# A nanobody against the helical face of SKIP19

The nanobody covered a mostly helical surface in the N-terminal part of SKIP19, an F-box protein from Arabidopsis thaliana, where a small hydrophobic patch lay beside a run of basic side chains. All structures and outcomes described here were computed, and none has been tested experimentally.

Target sequence: MASSSSPPAAMEVGESTNWTELPPELTSAILHRLGAIEILENAQKVCRSWRRVCKDPSMWRKIDMHNLGDLDDMDYNLEIMCRHAVDRSQGGLVDIGIWYFGTVDLLNYIAHRSSNLRSLRLIRCSQITDDGFVEAVVKLPLEELELSYCSFSVESLRVVGQCCLNMKTLKLNKHPQKENDDDALAIAETMPKLRHLQLCGNGLSDTGLNAILDNCSNLEHLDLRRCFNVNLVGDLQKRCFESVKVVRHPNDSIHDIDIGSSEDEDPYDFSDIDLMSGDDDFEGYYDFSGASDFSDYDQFDF

Starting nanobody: QVQLQESGGGLVQAGGSLRLSCAASGFDFDYYAMGWYRQAPGKEREFVATISSGGSTYYADSVKGRFTISRDNAKNTVYLQMNSLKPEDTAVYYCAADWGSEYEDYDYWGQGTQVTVSS

Computed backbone of the complex, before any changes:
């Protein structure tokens, strides 16, 4: 039997590869790999056994609402779908990721129903106000926060750090910024327990970086990609190397960072701005508040 | 909190009519399929009628032509008009709501309302 041909016992799974007849434990393992949209739109409709597994609150401890941002082409309302996914968790939600469609109302919905939420990831959510964000988040026992290509103030970040005392992971990704240490100083002041820090595109200088290293003594991973105001050489480089297990350098590849796939969200389009020579701040210009019109889509007709 | 509150049940003579109502709150009613189920004493719960979010209706054979399901999205209410009632229609009637509605294990259920049809 060649390696490209089926082993006898394992490939007789083909004779029992009716996925609808798998043991519930194996079905659950398969379905845990799917995002919420795939579960609600497809997997739960396959058969009664899959439907039952998809309704189990244990399937909804982590909700991934990743999408391509093509809101005009969608046949469903992602905010409403997300509320339903949160309901399925029955209060057991610990990790949620939301791309594009996040609103203050959705955050409040999550916060009121998810008292054990440890991880919140907001990517390109332009419709959430600073006050709305802070009010929802300070009540949550967060240990991980991602704010990627969102327009929150340093004051909001500071309040979150002051109220979420066990913050261990922060991802604060932006389009490349001009020199500004405000975020770095807020992090150094309020988040001493950080183990993982990603500041892609941050405007911090060597001064801001030293403040972080002074105060975040537990730091294990530091990602400085696109931090073009940091000169990571000499004593500072040695300090990072000796204090932090993994350091990503300003010019390292960013292919693993979710920067969106929308043509309207290209942060490297020099035709609009000169990032290498400019003092101009364009991070607000890349907000996608207008792309949130997906609320006009019909959901389901049953 | 999600609530489905049935009303309009009661005692009626065979051949009579009743209209059940179900008021919904705590979820985005317009995006859910709504249904009516019933359970007679000692029997399993059985499907009666469903109405999709888009207004498409589907009925059990035993009630087709006699019962009409409808919804009013402005009032977050689903209705079941029951005409030509038979003693066999005696049951507790449950309102239900579901995302997807492919199967009878709906996401949300009401407490039920008793319908009794005397001969």
């Amino acid at each position: 039997m060649a390696s490209s041909s089926s082993p006898p016992a394992a490939m007789e799974v083909g004779e029992s590869t009716n996925w609808t007849e798998l043991p519930p434990e194996l079905t659950s393992a398969i379905l845990h790999r799917l995002g919420a949209i795939e579960i609600l739109e497809n997997a739960q409709k396959v058969c009664r056994s899959w439907r039952r597994v998809c309704k189990d609150p244990s399937m909804w401890r982590k909700i991934d609402m990743h999408n391509l941002g093509d809101l005009d082409d969608m046949d469903y309302n992602l905010e409403i779908m997300c509320r339903h996914a949160v309901d399925r968790s029955q209060g057991g939600l610990v990790d949620i990721g939301i791309w594009y469609f996040g609103t203050v109302d959705l955050l409040n919905y999550i916060a009121h129903r998810s008292s054990n939420l440890r991880s919140l990831r907001l990517i390109r959510c332009s419709q959430i106000t600073d006050d709305g964000f802070v009010e929802a988040v300070v009540k949550l026992p967060l240990e991980e926060l991602e704010l990627s290509y969102c327009s929150f103030s340093v004051e909001s970040l500071r309040v979150v750090g002051q109220c979420c005392l066990n913050m261990k992971t922060l991802k604060l990704n932006k389009h490349p910024q001009k020199e500004n240490d405000d975020d770095a100083l807020a992090i150094a002041e309020t988040m001493p327990k950080l183990r993982h820090l990603q500041l892609c595109g941050n405007g911090l200088s060597d001064t801001g970086l030293n403040a972080i290293l002074d105060n975040c003594s537990n730091l294990e991973h530091l990602d400085l990609r696109r931090c073009f105001n940091v000169n990571l050489v000499g004593d500072l480089q040695k300090r990072c190397f000796e204090s932090v297990k993994v350091v990503r350098h300003p010019n390292d590849s960013i292919h693993d960072i979710d920067i969106g796939s929308s043509e309207d969200e290209d942060p490297y389009d020099f035709s609009d701005i000169d990032l290498m020579s400019g003092d101009d701040d364009f991070e607000g210009y890349y907000d996608f508040s207008g792309a949130s019109d997906f609320s006009d889509y019909d959901q389901f007709d049953f | 909190q999600v609530q489905l509150q049935e009303s309009g049940g009661g005692l009626v003579q065979a051949g009579g009519s009743l209209r059940l109502s179900c008021a919904a709150s705590g979820f985005d009613f317009d995006y859910y399929a709504m249904g009516w189920y019933r359970q007679a004493p000692g029997k399993e719960r059985e499907f009666v009628a469903t109405i999709s979010s888009g207004g498409s209706t589907y009925y059990a054979d035993s009630v087709k032509g006699r019962f009409t399901i409808s919804r009013d999205n402005a009032k977050n209410t689903v209705y079941l008009q029951m005409n030509s009632l038979k003693p066999e229609d005696t049951a507790v009637y449950y309102c239900a709501a579901d995302w997807g509605s492919e199967y009878e294990d709906y996401d949300y259920w009401g407490q039920g309302t008793q319908v009794t049809v005397s001969s």

Numbering runs sequentially along each chain, without an antibody scheme. At the start, CDR3 made most of the contacts. Its W99 sat on the patch formed by target L40, I80, M81 and H84, while its D98, E104, D105 and D107 paired with target arginines R48, R51 and R88. CDR1 lay against target N77, I80 and H84. Each step edited the best design so far, called the baseline.

## CDR1 and the middle of CDR3

Step 1 was D30S+Y31E. Binder D30 had no lasting contact, whereas Y31 rested on target N77 and I80. Predicted affinity decreased sharply, and the nanobody could no longer be placed reliably. Trading an aromatic ring for a carboxylate beside an isoleucine was a plausible cause, though D30S may have contributed.

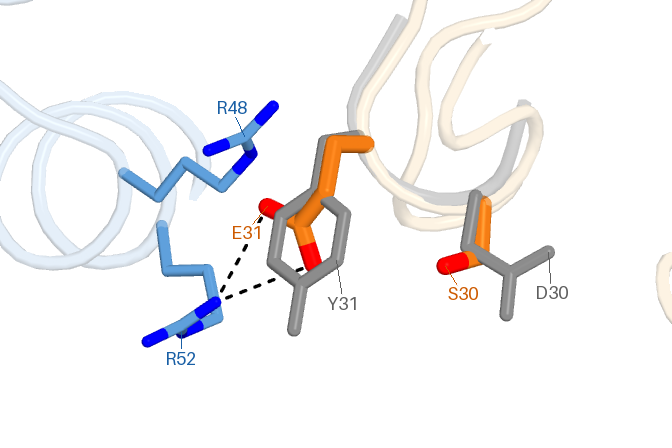
D30S+Y31E with target R48 and R52, the old binder laid onto the new pose; old side chains are gray, new ones orange and target residues blue. In every panel, a dashed line is a polar contact in that particular model; the text counts only contacts that most of the models share.

Step 2, E102L, replaced a CDR3 glutamate that lay against target K45. Predicted affinity was essentially unchanged, so the baseline stood. The leucine only grazed target M1, the pose shifted, and binder Y108 gained a hydrogen bond to target H84. The charge at 102 apparently mattered little.

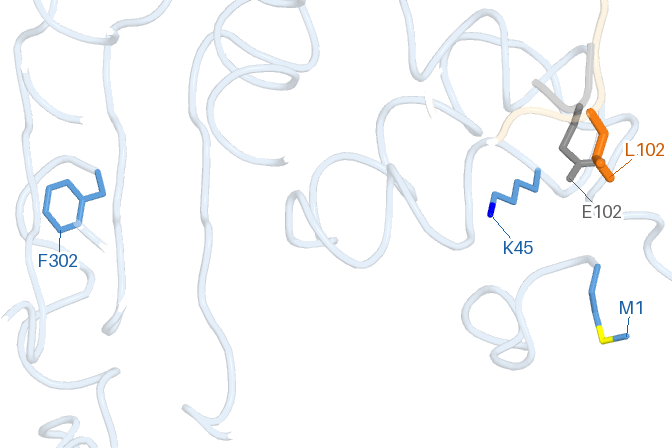
E102L with target M1, K45 and F302.

In step 3, D28E lengthened an acidic side chain resting on target I80. A slight decrease in predicted affinity followed. The glutamate still met I80 in a shifted pose, and the contacts offered no clear explanation.

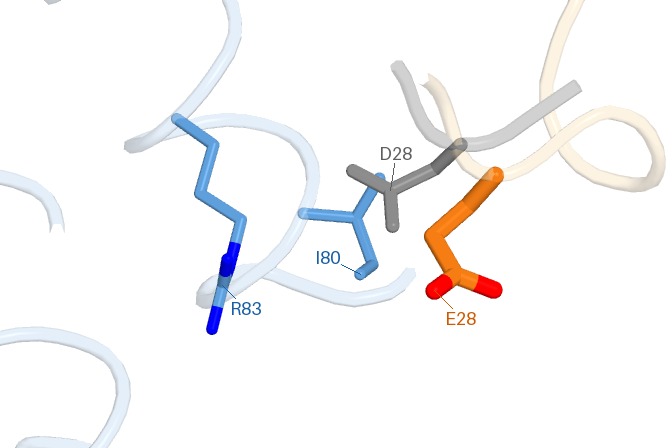
D28E with target I80 and R83.

Step 4, F27R, changed a CDR1 residue with no consistent target partner. Predicted affinity increased slightly, and this became the baseline. The arginine lay along target R83, formed a salt bridge with D87 and hydrogen-bonded to Y109. The pose moved, costing binder D28 its packing on target I80 and binder Y103 two hydrogen bonds to the target backbone, which may explain the modest net gain.

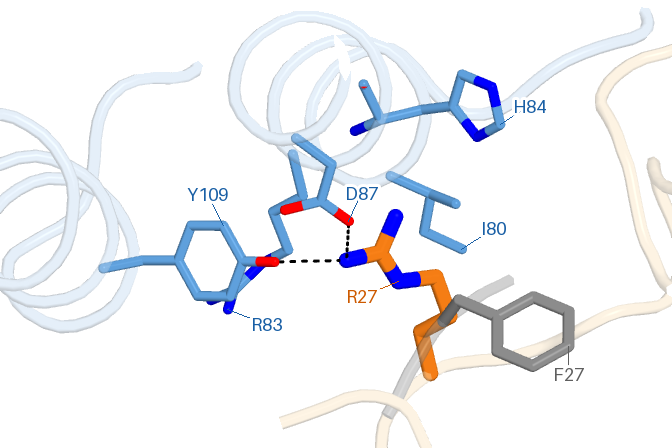
F27R with target I80, R83, H84, D87 and Y109, the old binder laid onto the new pose.

Step 5 combined R27F+D30S+Y31I. Binder R27 held the contacts just described, D30 still had none, and Y31 covered target D75, Y76, N77 and I80. The decrease in predicted affinity was large, and no dependable pose emerged. Since the starting design had tolerated F27, suspicion fell on positions 30 and 31, as in step 1, but neither was edited alone.

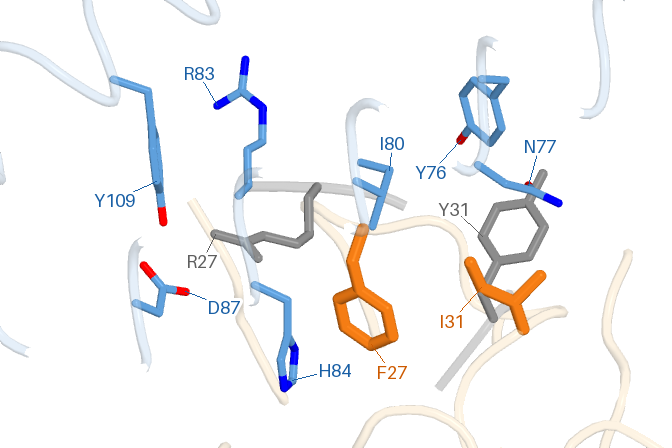
R27F and Y31I with target Y76, N77, I80, R83, H84, D87 and Y109.

Step 6, S101D, put an aspartate where a CDR3 serine had hydrogen-bonded to target R51. Predicted affinity decreased steeply, leaving no trustworthy placement. An acid beside an arginine looks attractive, but binder D98 and D105 had engaged R51 from the start, and another carboxylate may have crowded them.

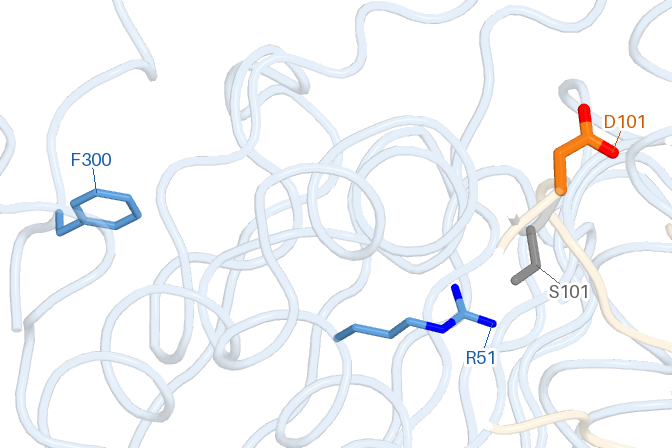
S101D with target R51 and F300.

## CDR1 along the helix bearing I80 and D87

Step 7 was R27F+D28T, replacing the arginine paired with target D87 and an aspartate that now only brushed I80. Predicted affinity decreased greatly, and the pose was too uncertain to interpret. Losing the arginine's polar contacts probably contributed, although its earlier small benefit did not account for so large a drop.

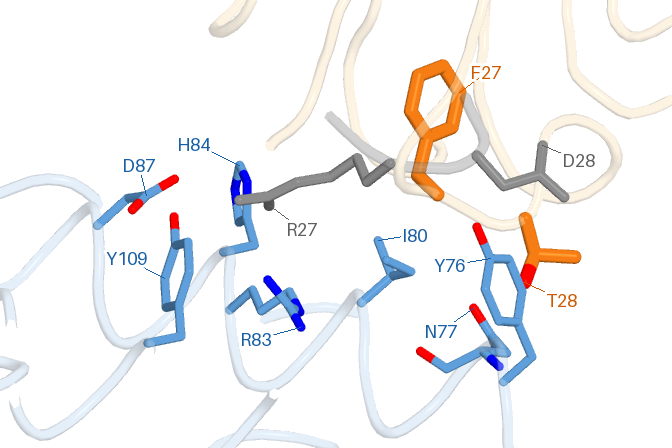
R27F+D28T with target Y76, N77, I80, R83, H84, D87 and Y109.

Step 8 made D28T alone, at the same glancing contact with target I80. It brought a slight increase in predicted affinity and was carried forward. Threonine settled against I80, its methyl group presumably suiting that hydrocarbon better than a carboxylate did. This design differed from step 7 only at position 27, so with T28 present the arginine counted for a great deal.

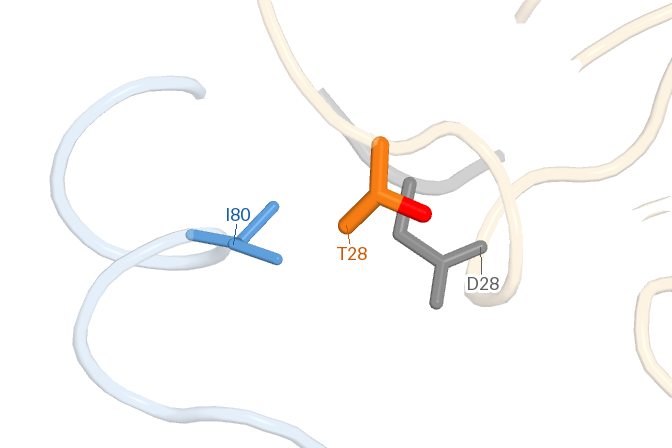
D28T with target I80.

In step 9, R27Y+T28D altered both the arginine at target R83, D87 and Y109 and the threonine on I80. There was a large decrease in predicted affinity. Tyrosine still lay against R83 but made neither polar interaction, and the aspartate scarcely reached I80. Because D28 had been only slightly worse than T28, most of the loss probably came from position 27, where packing alone seemed insufficient.

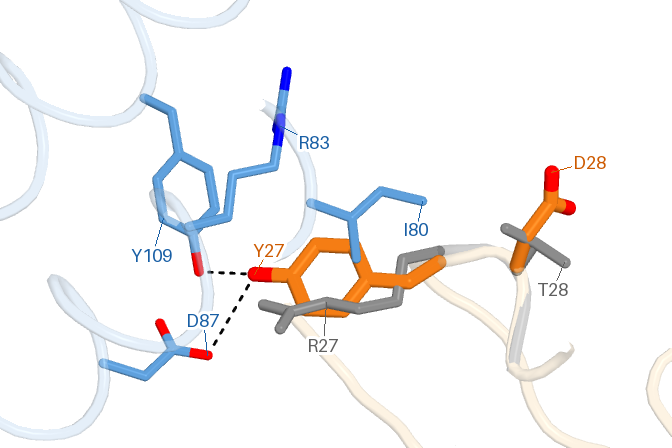
R27Y+T28D with target I80, R83, D87 and Y109, the old binder laid onto the new pose.

## CDR2 and CDR3 facing target E41 to R51

Step 10 paired S53R+G100D. Binder S53, in CDR2, had no stable contact, and G100 lightly touched target Q44, K45 and R51. Predicted affinity increased markedly, and both edits entered the baseline. R53 formed a salt bridge with target E41, while D100 only skimmed target L40, Q44 and K45. Binder D98 also gained a salt bridge to target K55. The pairing with E41 was the most visible explanation, but D100 might have complemented the basic surface or reshaped the loop, and the two edits were never separated.

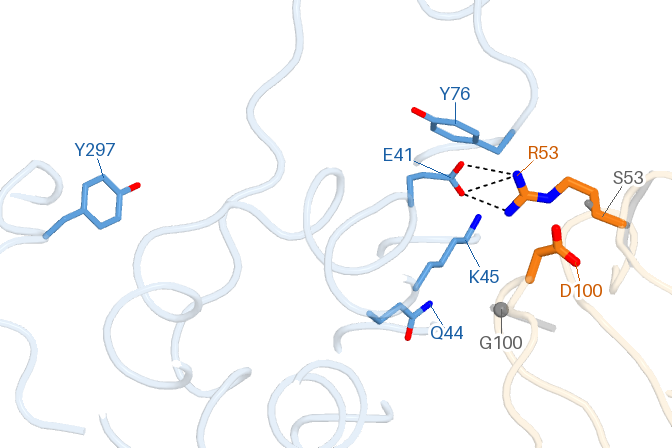
S53R+G100D with target E41, Q44, K45, Y76 and Y297.

Step 11, S101T, added a methyl group to a serine now in marginal contact with target Q44, K45 and R51. Predicted affinity decreased. The threonine packed against R51 and hydrogen-bonded to it, but binder R27 lost its packing on target R83, as did W99 on target Y76. Together with S101D, this suggested little tolerance for anything larger than serine.

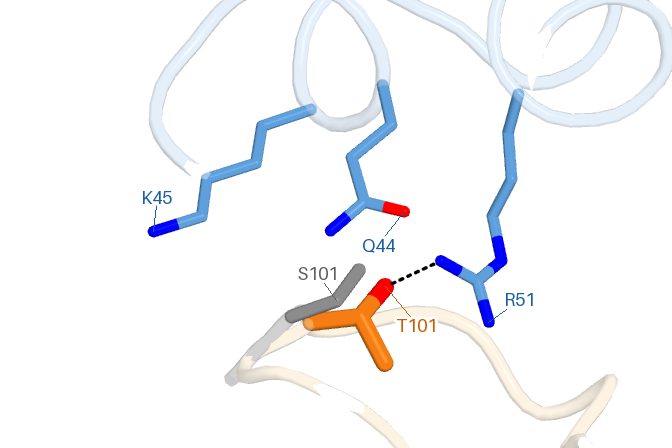
S101T with target Q44, K45 and R51.

## The rim near target I80 and K45

Step 12, T28R, exchanged the threonine on target I80 for a long, basic side chain. Predicted affinity held about level, and T28 stayed. The arginine hardly met I80, suggesting that shedding the negative charge at 28 had mattered more than threonine's packing.

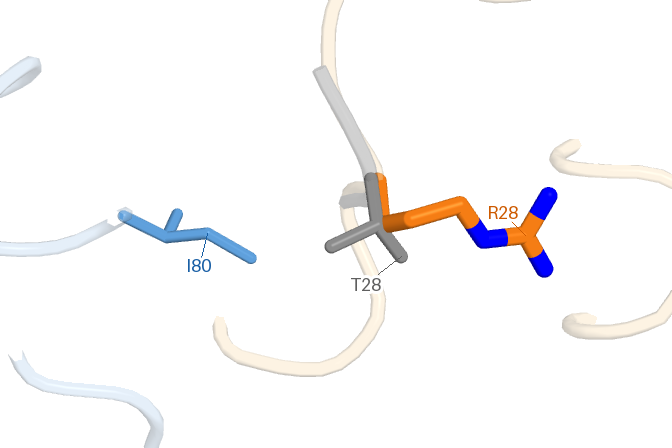
T28R with target I80.

Step 13 was T28E+Y58N+E102A. Binder T28 rested on target I80, Y58 had no regular partner, and E102 just reached target K45. Predicted affinity decreased slightly. E28 made only faint contact with I80, N58 and A102 made no lasting contacts, and binder D98 lost its salt bridge to target K55. The result fitted a mild penalty for an acid at 28, though the other edits could have shared responsibility.

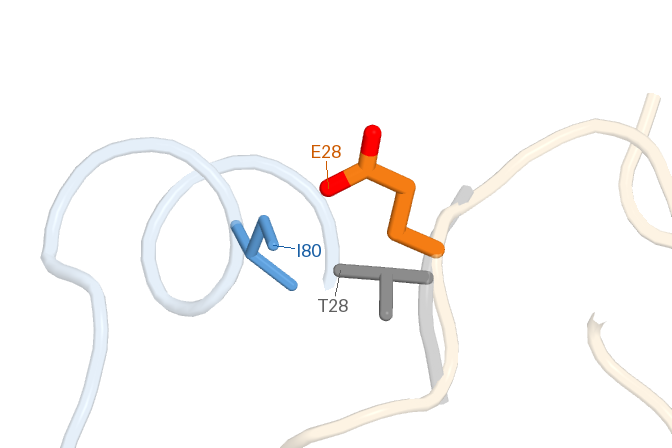
T28E with target I80.

Step 14, G26E+E102P, changed a CDR1 glycine without a steady partner and the glutamate at the edge of target K45. No appreciable change in predicted affinity resulted, and the baseline was retained. E26 grazed target R113. P102 lay against target K45 and F288, and its backbone hydrogen-bonded to Y286. These contacts with the target's C-terminal tail may have been worth little, or were offset by binder R27 and W99 losing packing on target I80 and Y76, respectively.

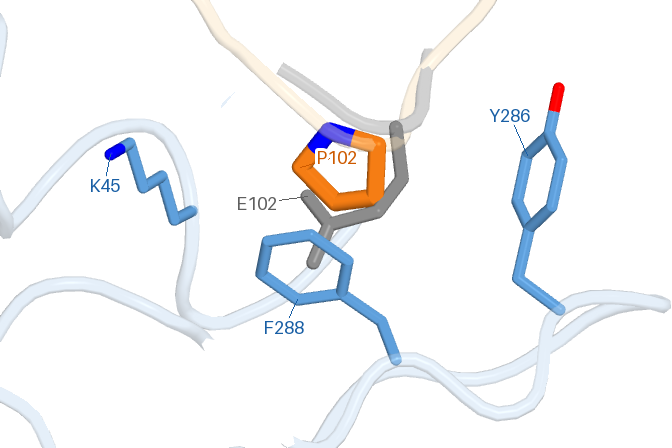
E102P with target K45, Y286 and F288, the old binder laid onto the new pose.

## The whole interface

The best design came from step 10 and carried F27R+D28T+S53R+G100D, with a large increase in predicted affinity over the start.

Final nanobody: QVQLQESGGGLVQAGGSLRLSCAASGRTFDYYAMGWYRQAPGKEREFVATISRGGSTYYADSVKGRFTISRDNAKNTVYLQMNSLKPEDTAVYYCAADWDSEYEDYDYWGQGTQVTVSS

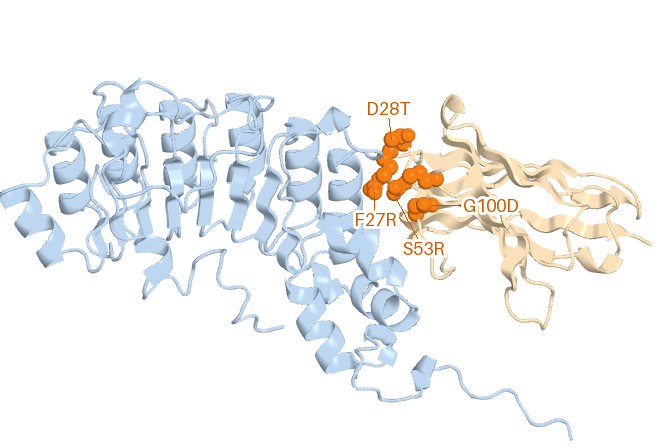
The final complex, with the target pale blue, the binder pale orange and side chains that differ from the start as orange spheres.

The predictions favored an aromatic center flanked by complementary charges. Binder Y31 and W99 covered the patch around target I80, Y32 and Y108 met target H84, and Y103 lay against target K45, C47, R48 and R51. Binder D98, E104, D105 and D107 answered target R48, R51, K55 and R88. Apart from Y31, these positions were never edited, so their importance was inferred from contacts alone.

Around that center, the favored binder had an arginine at 27 for target D87, a non-acidic residue such as threonine at 28, and an arginine at 53 for target E41, accompanied by D100. Position 102 appeared permissive. The predictions argued against an aromatic ring in place of R27, replacing D30 and Y31 together, or enlarging S101, even when the new side chain added contacts of its own.